# Mutating an antibody Fv against a Rhodococcus serine recombinase

The target is a serine recombinase from Rhodococcus: MNAATDRQWAVRDAVLRWLLANATEGYRSPILDADSIGETVGWAPSPLTRDEVADGSNHLYKGGYLTGVPIMGMGIPRPMLTVAGRRVARTGKSLRPESESATQNRLLKQLAEQ

The starting Fv, numbered sequentially along each chain: VH: QVQLVQSGAEVKKPGSSVKVSCKASGGSIRRLFISWVRQAPGQGLEWMGWILLMLDITNYAQKFQGRVIITADESSNTAYMELNSLKSEDTAVYYCAKDSTDYDDGGPIKYDGALDIWGQGTMVTVSS VL: DIVLTQTPLSLPVSLGDQASISCRSSQSLLTSDGETYLHWYLQKPGQSPKLLIYKVSNRFSGVPDRFSGSGSGTDFTLKISRVEAEDLGVYFCSQISHKGILTFGAGTKLELK

Modelled complex:
């Protein structure tokens, strides 16, 4: 996919939230399990898949929010949250950046609806 | 050099289970990617799954998901493959094999899927 | 899953012949890391398979230089420049996908005419 979808961002956020809840600072997490993550975050869309969790963990790894051992086909299966990852997770905010164009479009839409 | 020695031949009835062992020597099974591959008589090779004990992770072929359980025990340096709900079509030689890439805690692992050391094979016969 | 199709399924030869075995994949095997995880094995009668060639063209330790591999994308070839008696058996290609799933071709039996 060209740009990350709403679902892909939701998966990244869910993995991060799950890690905050389940990973002790300085220790590897339990294995990233799609069913466990879905239960923890109240995942409501079509069931979260193992491949989506793997992709989300790779994204978080590249972003510096977790460390661990990448394994082909499984992402980072037992990651450790970084200081940055734990800090961001504690905010409760989505990792999804708000682009300047999206912000401008939203503001213009809001003004037109007045 | 790593060597893999498997348990002996088994004769099983349909509906039962089989558990094949694969003992490693010359290296710790904890750091090895151990795959299981089977070969029905006169047929080709069929990958079933692998285990990496260091991280306690497994990966299974879709065909065997739900029927196969791959485990390993560090104290005995042995990997196991258990196949449940046996059918006559499961009659085959079952091999364990290690990936050429050893696990390294220090960095990313490039799991190549190249199986460089194979066990001698275990014949499992399922007959009604 | 990625399907590997080998041709021919049986290859009769005389000793000293050149032999060529094809492996074709159902989709490109070039991964995002620039590698191609296509491997070749030989299984001699009554023996376990043995690795010959890994990642398309790299000979495994102890494999004679009469064996060579080539190819890219979906089309791969194993060549034996002069077949010797110890080369007889079944040759398999294999691949691992970016999802960590291994598959094998059906095999090519190299046998005497």
């Amino acid at each position: 996919m060209n740009a990350a979808t709403d679902r892909q961002w939701a998966v990244r956020d869910a993995v991060l939230r799950w890690l905050l809840a389940n990973a002790t600072e300085g220790y590897r997490s339990p294995i990233l399990d799609a069913d466990s993550i879905g239960e923890t975050v109240g995942w409501a869309p079509s069931p979260l898949t193992r491949d989506e969790v793997a992709d989300g963990s790779n994204h978080l790894y590249k972003g510096g929010y977790l460390t661990g051992v990448p394994i082909m086909g499984m992402g980072i299966p037992r990651p450790m949250l970084t200081v940055a990852g734990r800090r961001v997770a504690r905010t409760g905010k989505s990792l999804r950046p708000e682009s300047e164009s999206a912000t401008q479009n939203r503001l213009l839409k809001q003004l037109a609806e007045q | 050099q790593v060597q893999l020695v498997q348990s002996g031949a088994e004769v099983k009835k349909p509906g039962s289970s089989v558990k094949v062992s694969c003992k490693a020597s010359g290296g710790s099974i904890r750091r090895l990617f151990i795959s299981w591959v089977r070969q029905a008589p006169g047929q080709g090779l069929e990958w079933m799954g692998w285990i990496l004990l260091m991280l306690d992770i497994t990966n299974y072929a879709q065909k065997f998901q739900g029927r196969v359980i791959i485990t390993a025990d560090e104290s005995s340096n042995t990997a196991y493959m258990e196949l449940n709900s046996l059918k006559s079509e499961d009659t085959a030689v079952y091999y364990c094999a290690k990936d050429s890439t050893d696990y390294d805690d220090g960095g990313p692992i490039k799991y190549d899927g190249a199986l460089d050391i194979w066990g001698q094979g275990t014949m499992v016969t399922v007959s009604s | 899953d990625i399907v590997l199709t080998q041709t021919p399924l049986s290859l009769p030869v005389s000793l000293g012949d050149q032999a060529s075995i094809s492996c074709r994949s159902s989709q490109s095997l070039l991964t995002s890391d620039g590698e191609t995880y296509l491997h070749w094995y030989l299984q001699k009668p009554g023996q376990s398979p043995k690795l010959l060639i890994y990642k398309v063209s790299n000979r495994f330790s102890g494999v004679p230089d009469r064996f060579s591999g080539s190819g890219s994308g979906t089309d791969f070839t194993l060549k034996i420049s002069r077949v010797e008696a110890e080369d007889l058996g079944v040759y398999f290609c294999s691949q691992i996908s970016h999802k960590g799933i291994l598959t094998f071709g059906a095999g090519t039996k190299l046998e005497l005419k």

All structures and effects on binding here are computed predictions, not measurements.

## Heavy-chain Y to F at position 111, light-chain S to P at position 97

Against the reference, initially the starting Fv, this pair is predicted to leave binding about unchanged. In CDR-H3, heavy-chain Y111 only grazes target M72, and F111 has no steady contact. In CDR-L3, light-chain S97 brushes target M72, while P97 brushes M72 and G73. Little is gained or lost, and neither mutation is kept.

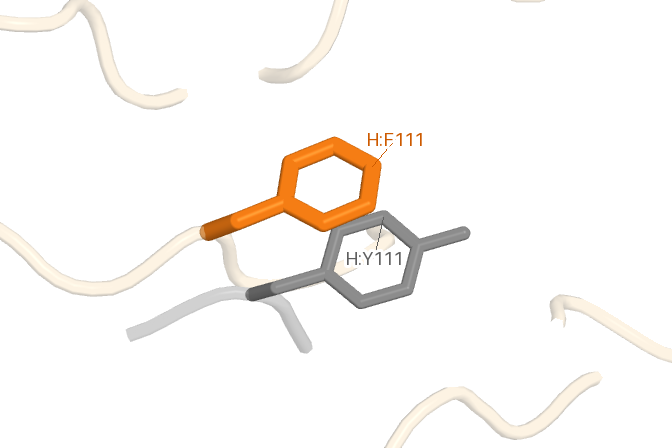
Heavy-chain Y to F at position 111, with the old side chain gray and the new orange; target residues, blue in other close-ups, are too distant to appear. These views use one predicted model apiece and draw its polar contacts as dashes; the discussion ignores those that don't recur across predictions.

## Heavy-chain L to R at position 52

This variant is predicted to engage the target less strongly than the reference does. Heavy-chain L52, in CDR-H2, lightly touches target I71. With arginine the complex cannot be placed reliably, so it is only an inference that a long, charged side chain suits this nonpolar spot poorly. Leucine stays.

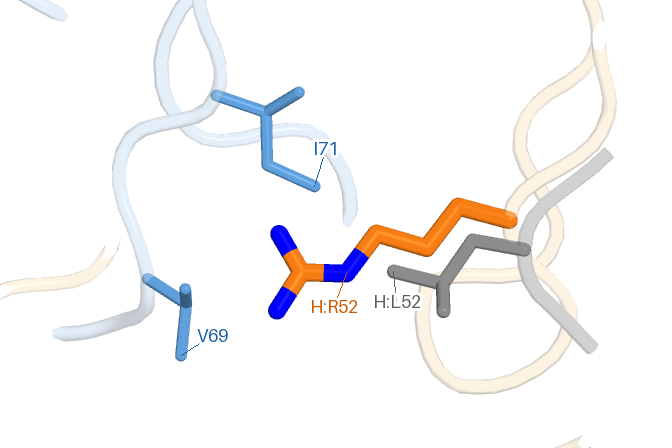
Heavy-chain L to R at position 52, overlaid on the reference pose, with target V69 and I71.

## Heavy-chain F to Y at position 33

Set against the reference, the tyrosine variant is a weaker predicted binder. Heavy-chain F33, in CDR-H1, just reaches target I71. The added hydroxyl may be awkward beside that hydrophobic residue, but there is no dependable pose to check this against. The mutation is dropped.

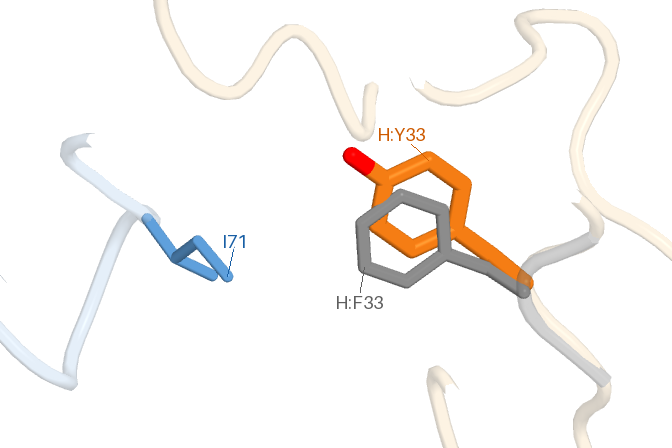
Heavy-chain F to Y at position 33, overlaid on the reference pose, with target I71.

## Light-chain K to G at position 99

Predicted affinity improves greatly with this mutation. Light-chain K99, in CDR-L3, forms a salt bridge with target D51, whereas G99 makes a backbone-to-backbone hydrogen bond with target G73. The pose shifts, bringing heavy-chain F33 against target M72 and heavy-chain Y111 against target V69 and I71.

Glycine probably lets the two backbones approach closely, which seems worth more than the salt bridge. This variant becomes the reference.

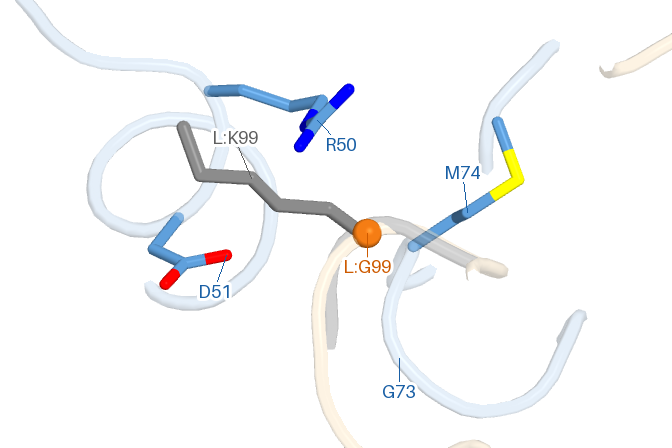
Light-chain K to G at position 99, with the previous binder overlaid on the new pose, beside target R50, D51, G73 and M74.

## Light-chain I to G at position 96

Predicted binding goes up with this second CDR-L3 glycine. Light-chain I96 rests against target M72, while G96 only skims M72 and G73. However, heavy-chain W50 and light-chain L102 now meet that methionine, and heavy-chain Y111 gains a backbone hydrogen bond with target P70. Heavy-chain L55 and Y111 give up their packing against target I71.

Removing the side chain plausibly lets the methionine settle between the two chains. The mutation joins the reference.

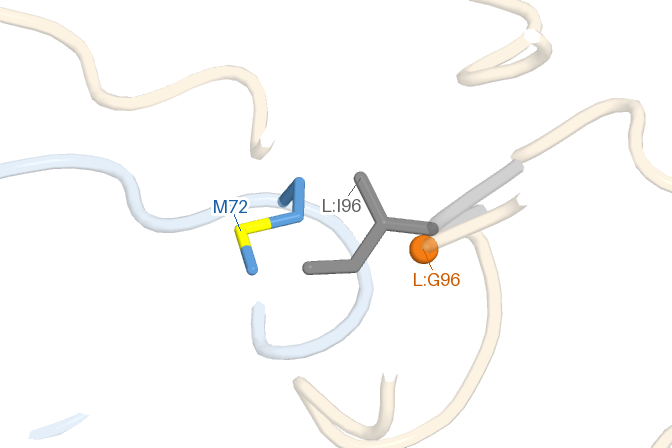
Light-chain I to G at position 96, with target M72.

## Light-chain L to R at position 102

Arginine here is predicted to make a far poorer binder than the reference. Light-chain L102, in CDR-L3, lies against target M72, but R102 finds no lasting contact. Heavy-chain F33 and W50 lose the methionine too, and a new hydrogen bond from heavy-chain N59 to target R50 does not compensate. A charge likely disrupts the methionine's hydrophobic surroundings, and leucine is retained.

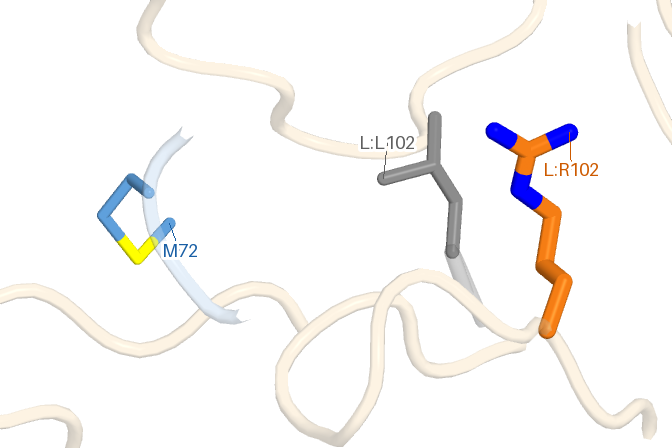
Light-chain L to R at position 102, with target M72.

## Heavy-chain D to N at position 56, light-chain L to A at position 102

The double variant is modelled as engaging the target much less strongly than the reference. In CDR-H2, heavy-chain D56 packs against target R28 and forms a salt bridge with it. Neutral N56 keeps only the backbone hydrogen bond to target R78.

Light-chain A102 loses the leucine's contact with target M72, and in the shifted pose heavy-chain F33 and W50 also leave that residue. Either mutation could be responsible, and neither is kept.

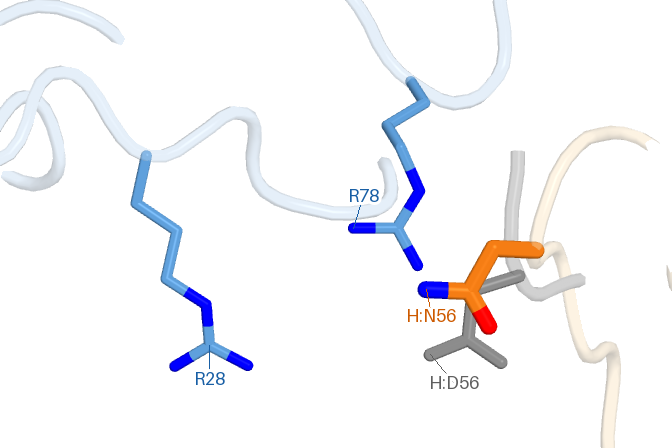
Heavy-chain D to N at position 56, with target R28 and R78.

## Heavy-chain I to E at position 57, light-chain Y to E at position 37

Compared with the reference, this variant is a far weaker predicted binder. Heavy-chain I57 (CDR-H2) sits against target I31 and P77, and light-chain Y37 (CDR-L1) against target M72. With both glutamates, no trustworthy pose emerges. Charge at these nonpolar contacts is a likely cause, though the two effects cannot be separated. Both mutations are discarded.

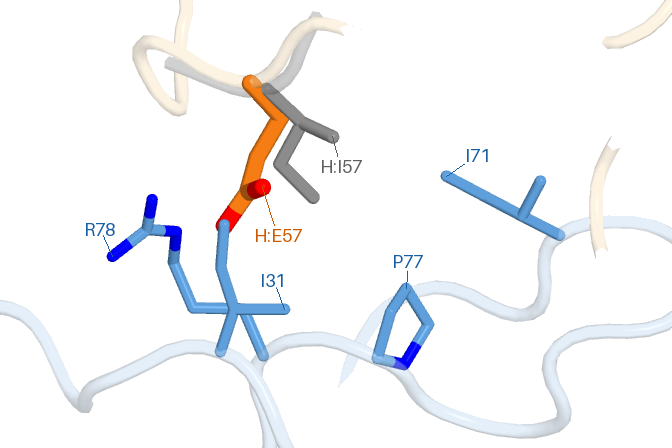
Heavy-chain I to E at position 57, overlaid on the reference pose, with target I31, I71, P77 and R78.

## Light-chain G to Y at position 99

Computed affinity worsens sharply with tyrosine here. Light-chain Y99 packs against and hydrogen-bonds to target D51, but the glycine's backbone bond to target G73 disappears. The Fv repositions, and heavy-chain W50 loses target I71 and M72. Like lysine earlier, tyrosine reaches target D51 yet fares worse than glycine, suggesting that bulk obstructs a closer fit. Glycine stays.

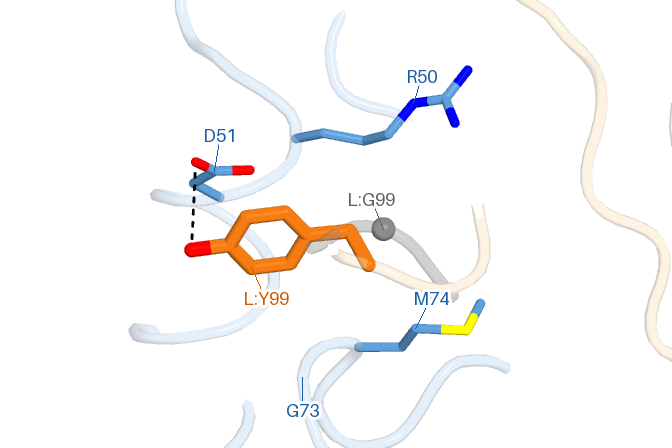
Light-chain G to Y at position 99, with target R50, D51, G73 and M74.

## Light-chain G to T at position 96

Predicted binding goes down steeply with threonine. Light-chain G96 lightly touches target M72 and G73, whereas T96 holds no steady contact. The pose moves, and heavy-chain F33 and W50 both lose target M72. Even a small branched side chain may take space the methionine needs, and the reference is unchanged.

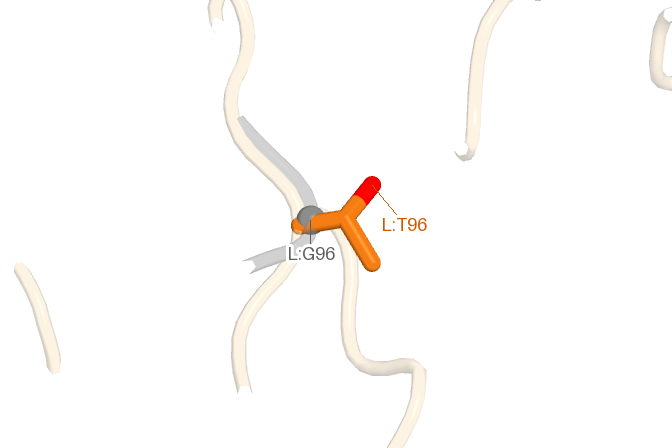
Light-chain G to T at position 96, with the reference overlaid on the new pose and no target residue near enough to draw.

## Light-chain Y to D at position 37

This mutation is expected to leave a much poorer binder than the reference. Light-chain Y37 lies against target M72, and D37 makes no stable contact. In the altered pose heavy-chain I109 gains backbone bonds to target P70 and M72, but heavy-chain F33 and W50 lose the methionine. Aromatic rings pack well with methionine, a role that short, charged aspartate probably cannot fill. Tyrosine is kept.

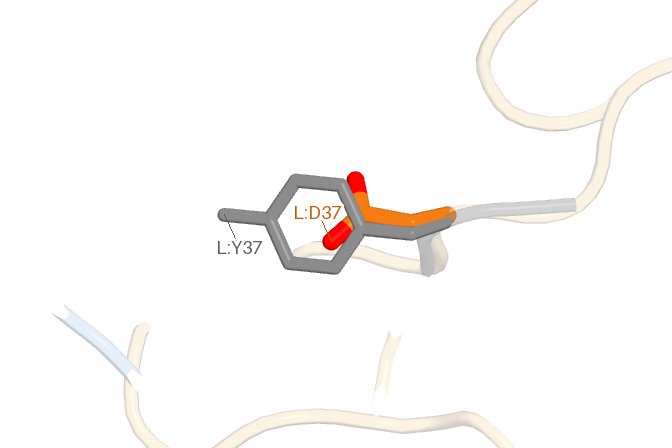
Light-chain Y to D at position 37, with the reference overlaid on the new pose and no target residue within drawing range.

## Light-chain G to L at position 96

The leucine variant is predicted to engage the target far less strongly than the reference. Light-chain L96 loses the glycine's glancing contacts with target M72 and G73. Heavy-chain F33 moves from target M72 to I71, and heavy-chain W50 also loses the methionine. Isoleucine, threonine and leucine all trail glycine, which points to size more than polarity. Glycine remains.

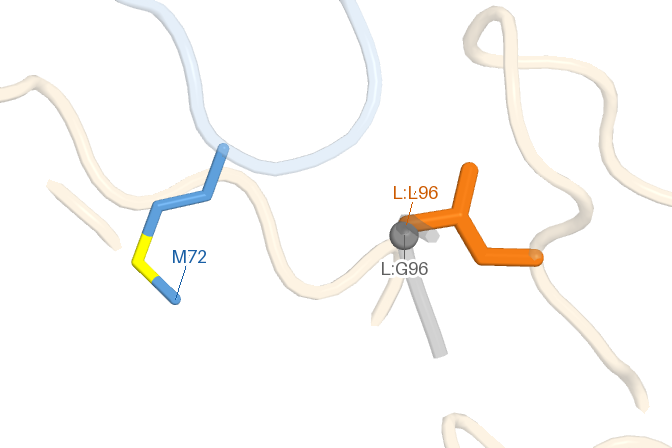
Light-chain G to L at position 96, with target M72.

## Heavy-chain D to E at position 56

Next to the reference, this variant is a much weaker binder in the prediction. Heavy-chain E56 keeps the salt bridge with target R28 and the backbone hydrogen bond to target R78, but no longer packs against R28. Heavy-chain W50 loses target I71 and M72. The extra methylene may displace CDR-H2, although the local contacts hardly explain so large a drop. Aspartate stays.

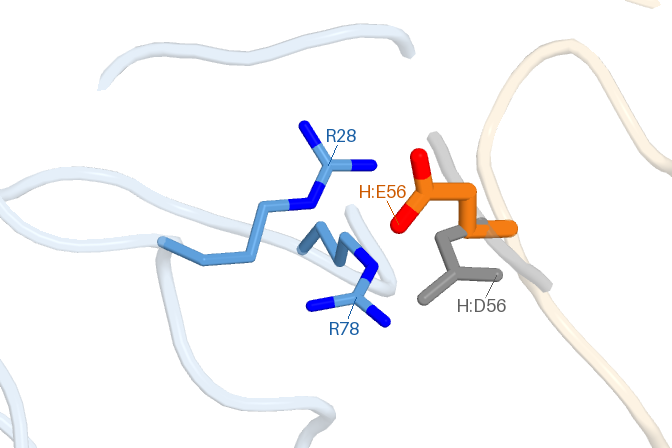
Heavy-chain D to E at position 56, with target R28 and R78.

## Heavy-chain Y to P at position 111

Modelled affinity worsens greatly with proline. Heavy-chain Y111 leans on target V69 and pairs its backbone with target P70 and M72. Proline has no amide hydrogen and restricts the backbone, so it probably breaks that pairing, though the variant yields no reliable pose. It is not carried forward.

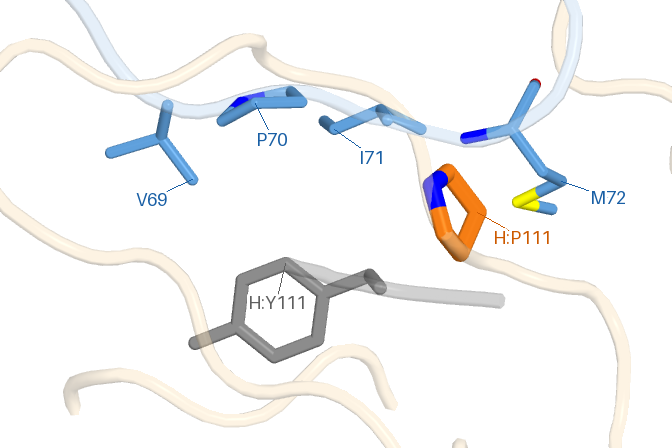
Heavy-chain Y to P at position 111, overlaid on the reference pose, with target V69, P70, I71 and M72.

## Heavy-chain N to S at position 59

Predicted binding stays about the same with serine. Heavy-chain N59, in CDR-H2, only brushes target M74, and S59 has no persistent contact. The position appears peripheral in this pose, and the reference keeps asparagine.

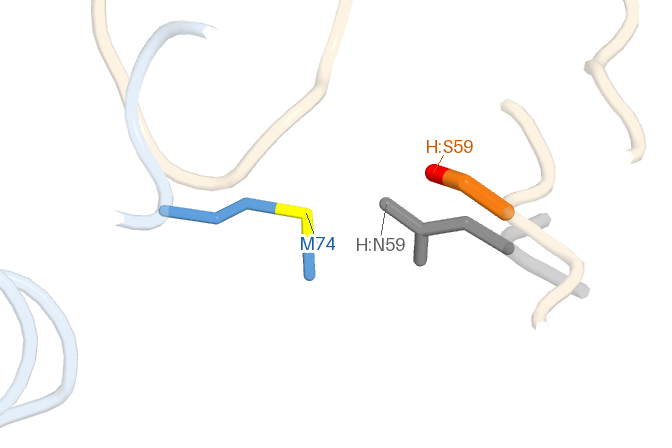
Heavy-chain N to S at position 59, with target M74.

## Heavy-chain F to L at position 33 and P to G at position 108

Against the reference, this pair is predicted to give a better binder. Heavy-chain F33 presses on target M72, while L33 merely grazes target I71. In CDR-H3, neither P108 nor G108 steadily contacts the target. Elsewhere, heavy-chain M54 gains packing against target V69 and heavy-chain D104 hydrogen-bonds to target Y61, while light-chain L102 loses target M72.

The benefit may come indirectly from loop rearrangement, and neither mutation can be credited alone. Both are kept.

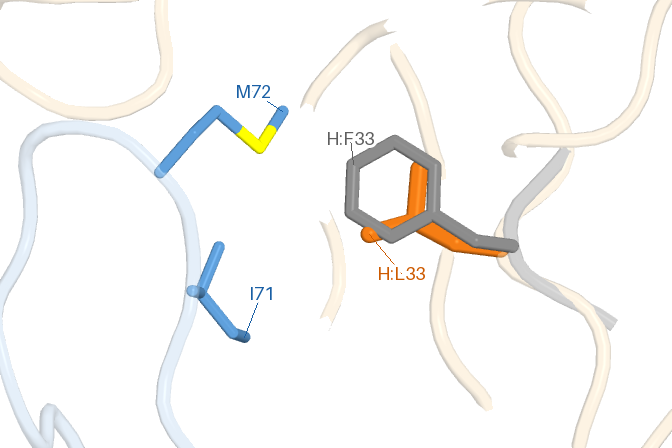
Heavy-chain F to L at position 33, with target I71 and M72.

## The final design and what the predictions favor

The best design combines heavy-chain L33 and G108 with light-chain G96 and G99, and is predicted to bind far better than the starting Fv: VH: QVQLVQSGAEVKKPGSSVKVSCKASGGSIRRLLISWVRQAPGQGLEWMGWILLMLDITNYAQKFQGRVIITADESSNTAYMELNSLKSEDTAVYYCAKDSTDYDDGGGIKYDGALDIWGQGTMVTVSS VL: DIVLTQTPLSLPVSLGDQASISCRSSQSLLTSDGETYLHWYLQKPGQSPKLLIYKVSNRFSGVPDRFSGSGSGTDFTLKISRVEAEDLGVYFCSQGSHGGILTFGAGTKLELK

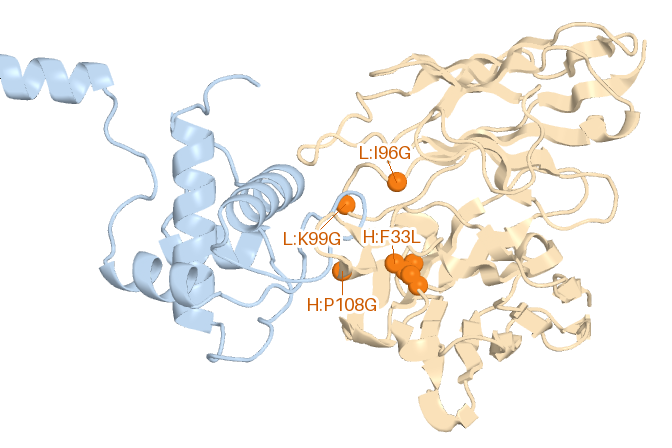
The final complex, with the target pale blue, the binder pale orange and side chains that differ from the start as orange spheres.

The predictions favor a close fit around the target loop from V69 to M74. Aromatic heavy-chain W50 and light-chain Y37 pack against target M72, while heavy-chain Y111 and light-chain G99 and G100 bond to the loop backbone to backbone. Glycine is preferred at light-chain positions 96 and 99, apparently because it makes room.

Around this core, the predictions favor keeping hydrophobic heavy-chain M54, L55 and I57, aspartate at heavy-chain position 56 and leucine at light-chain position 102. Heavy-chain L33 and G108 are supported only as a pair.

They disfavor new charges beside the target's nonpolar residues, tyrosine at heavy-chain position 33, proline at heavy-chain position 111, and added bulk at light-chain positions 96 and 99, even when it brings a new polar contact.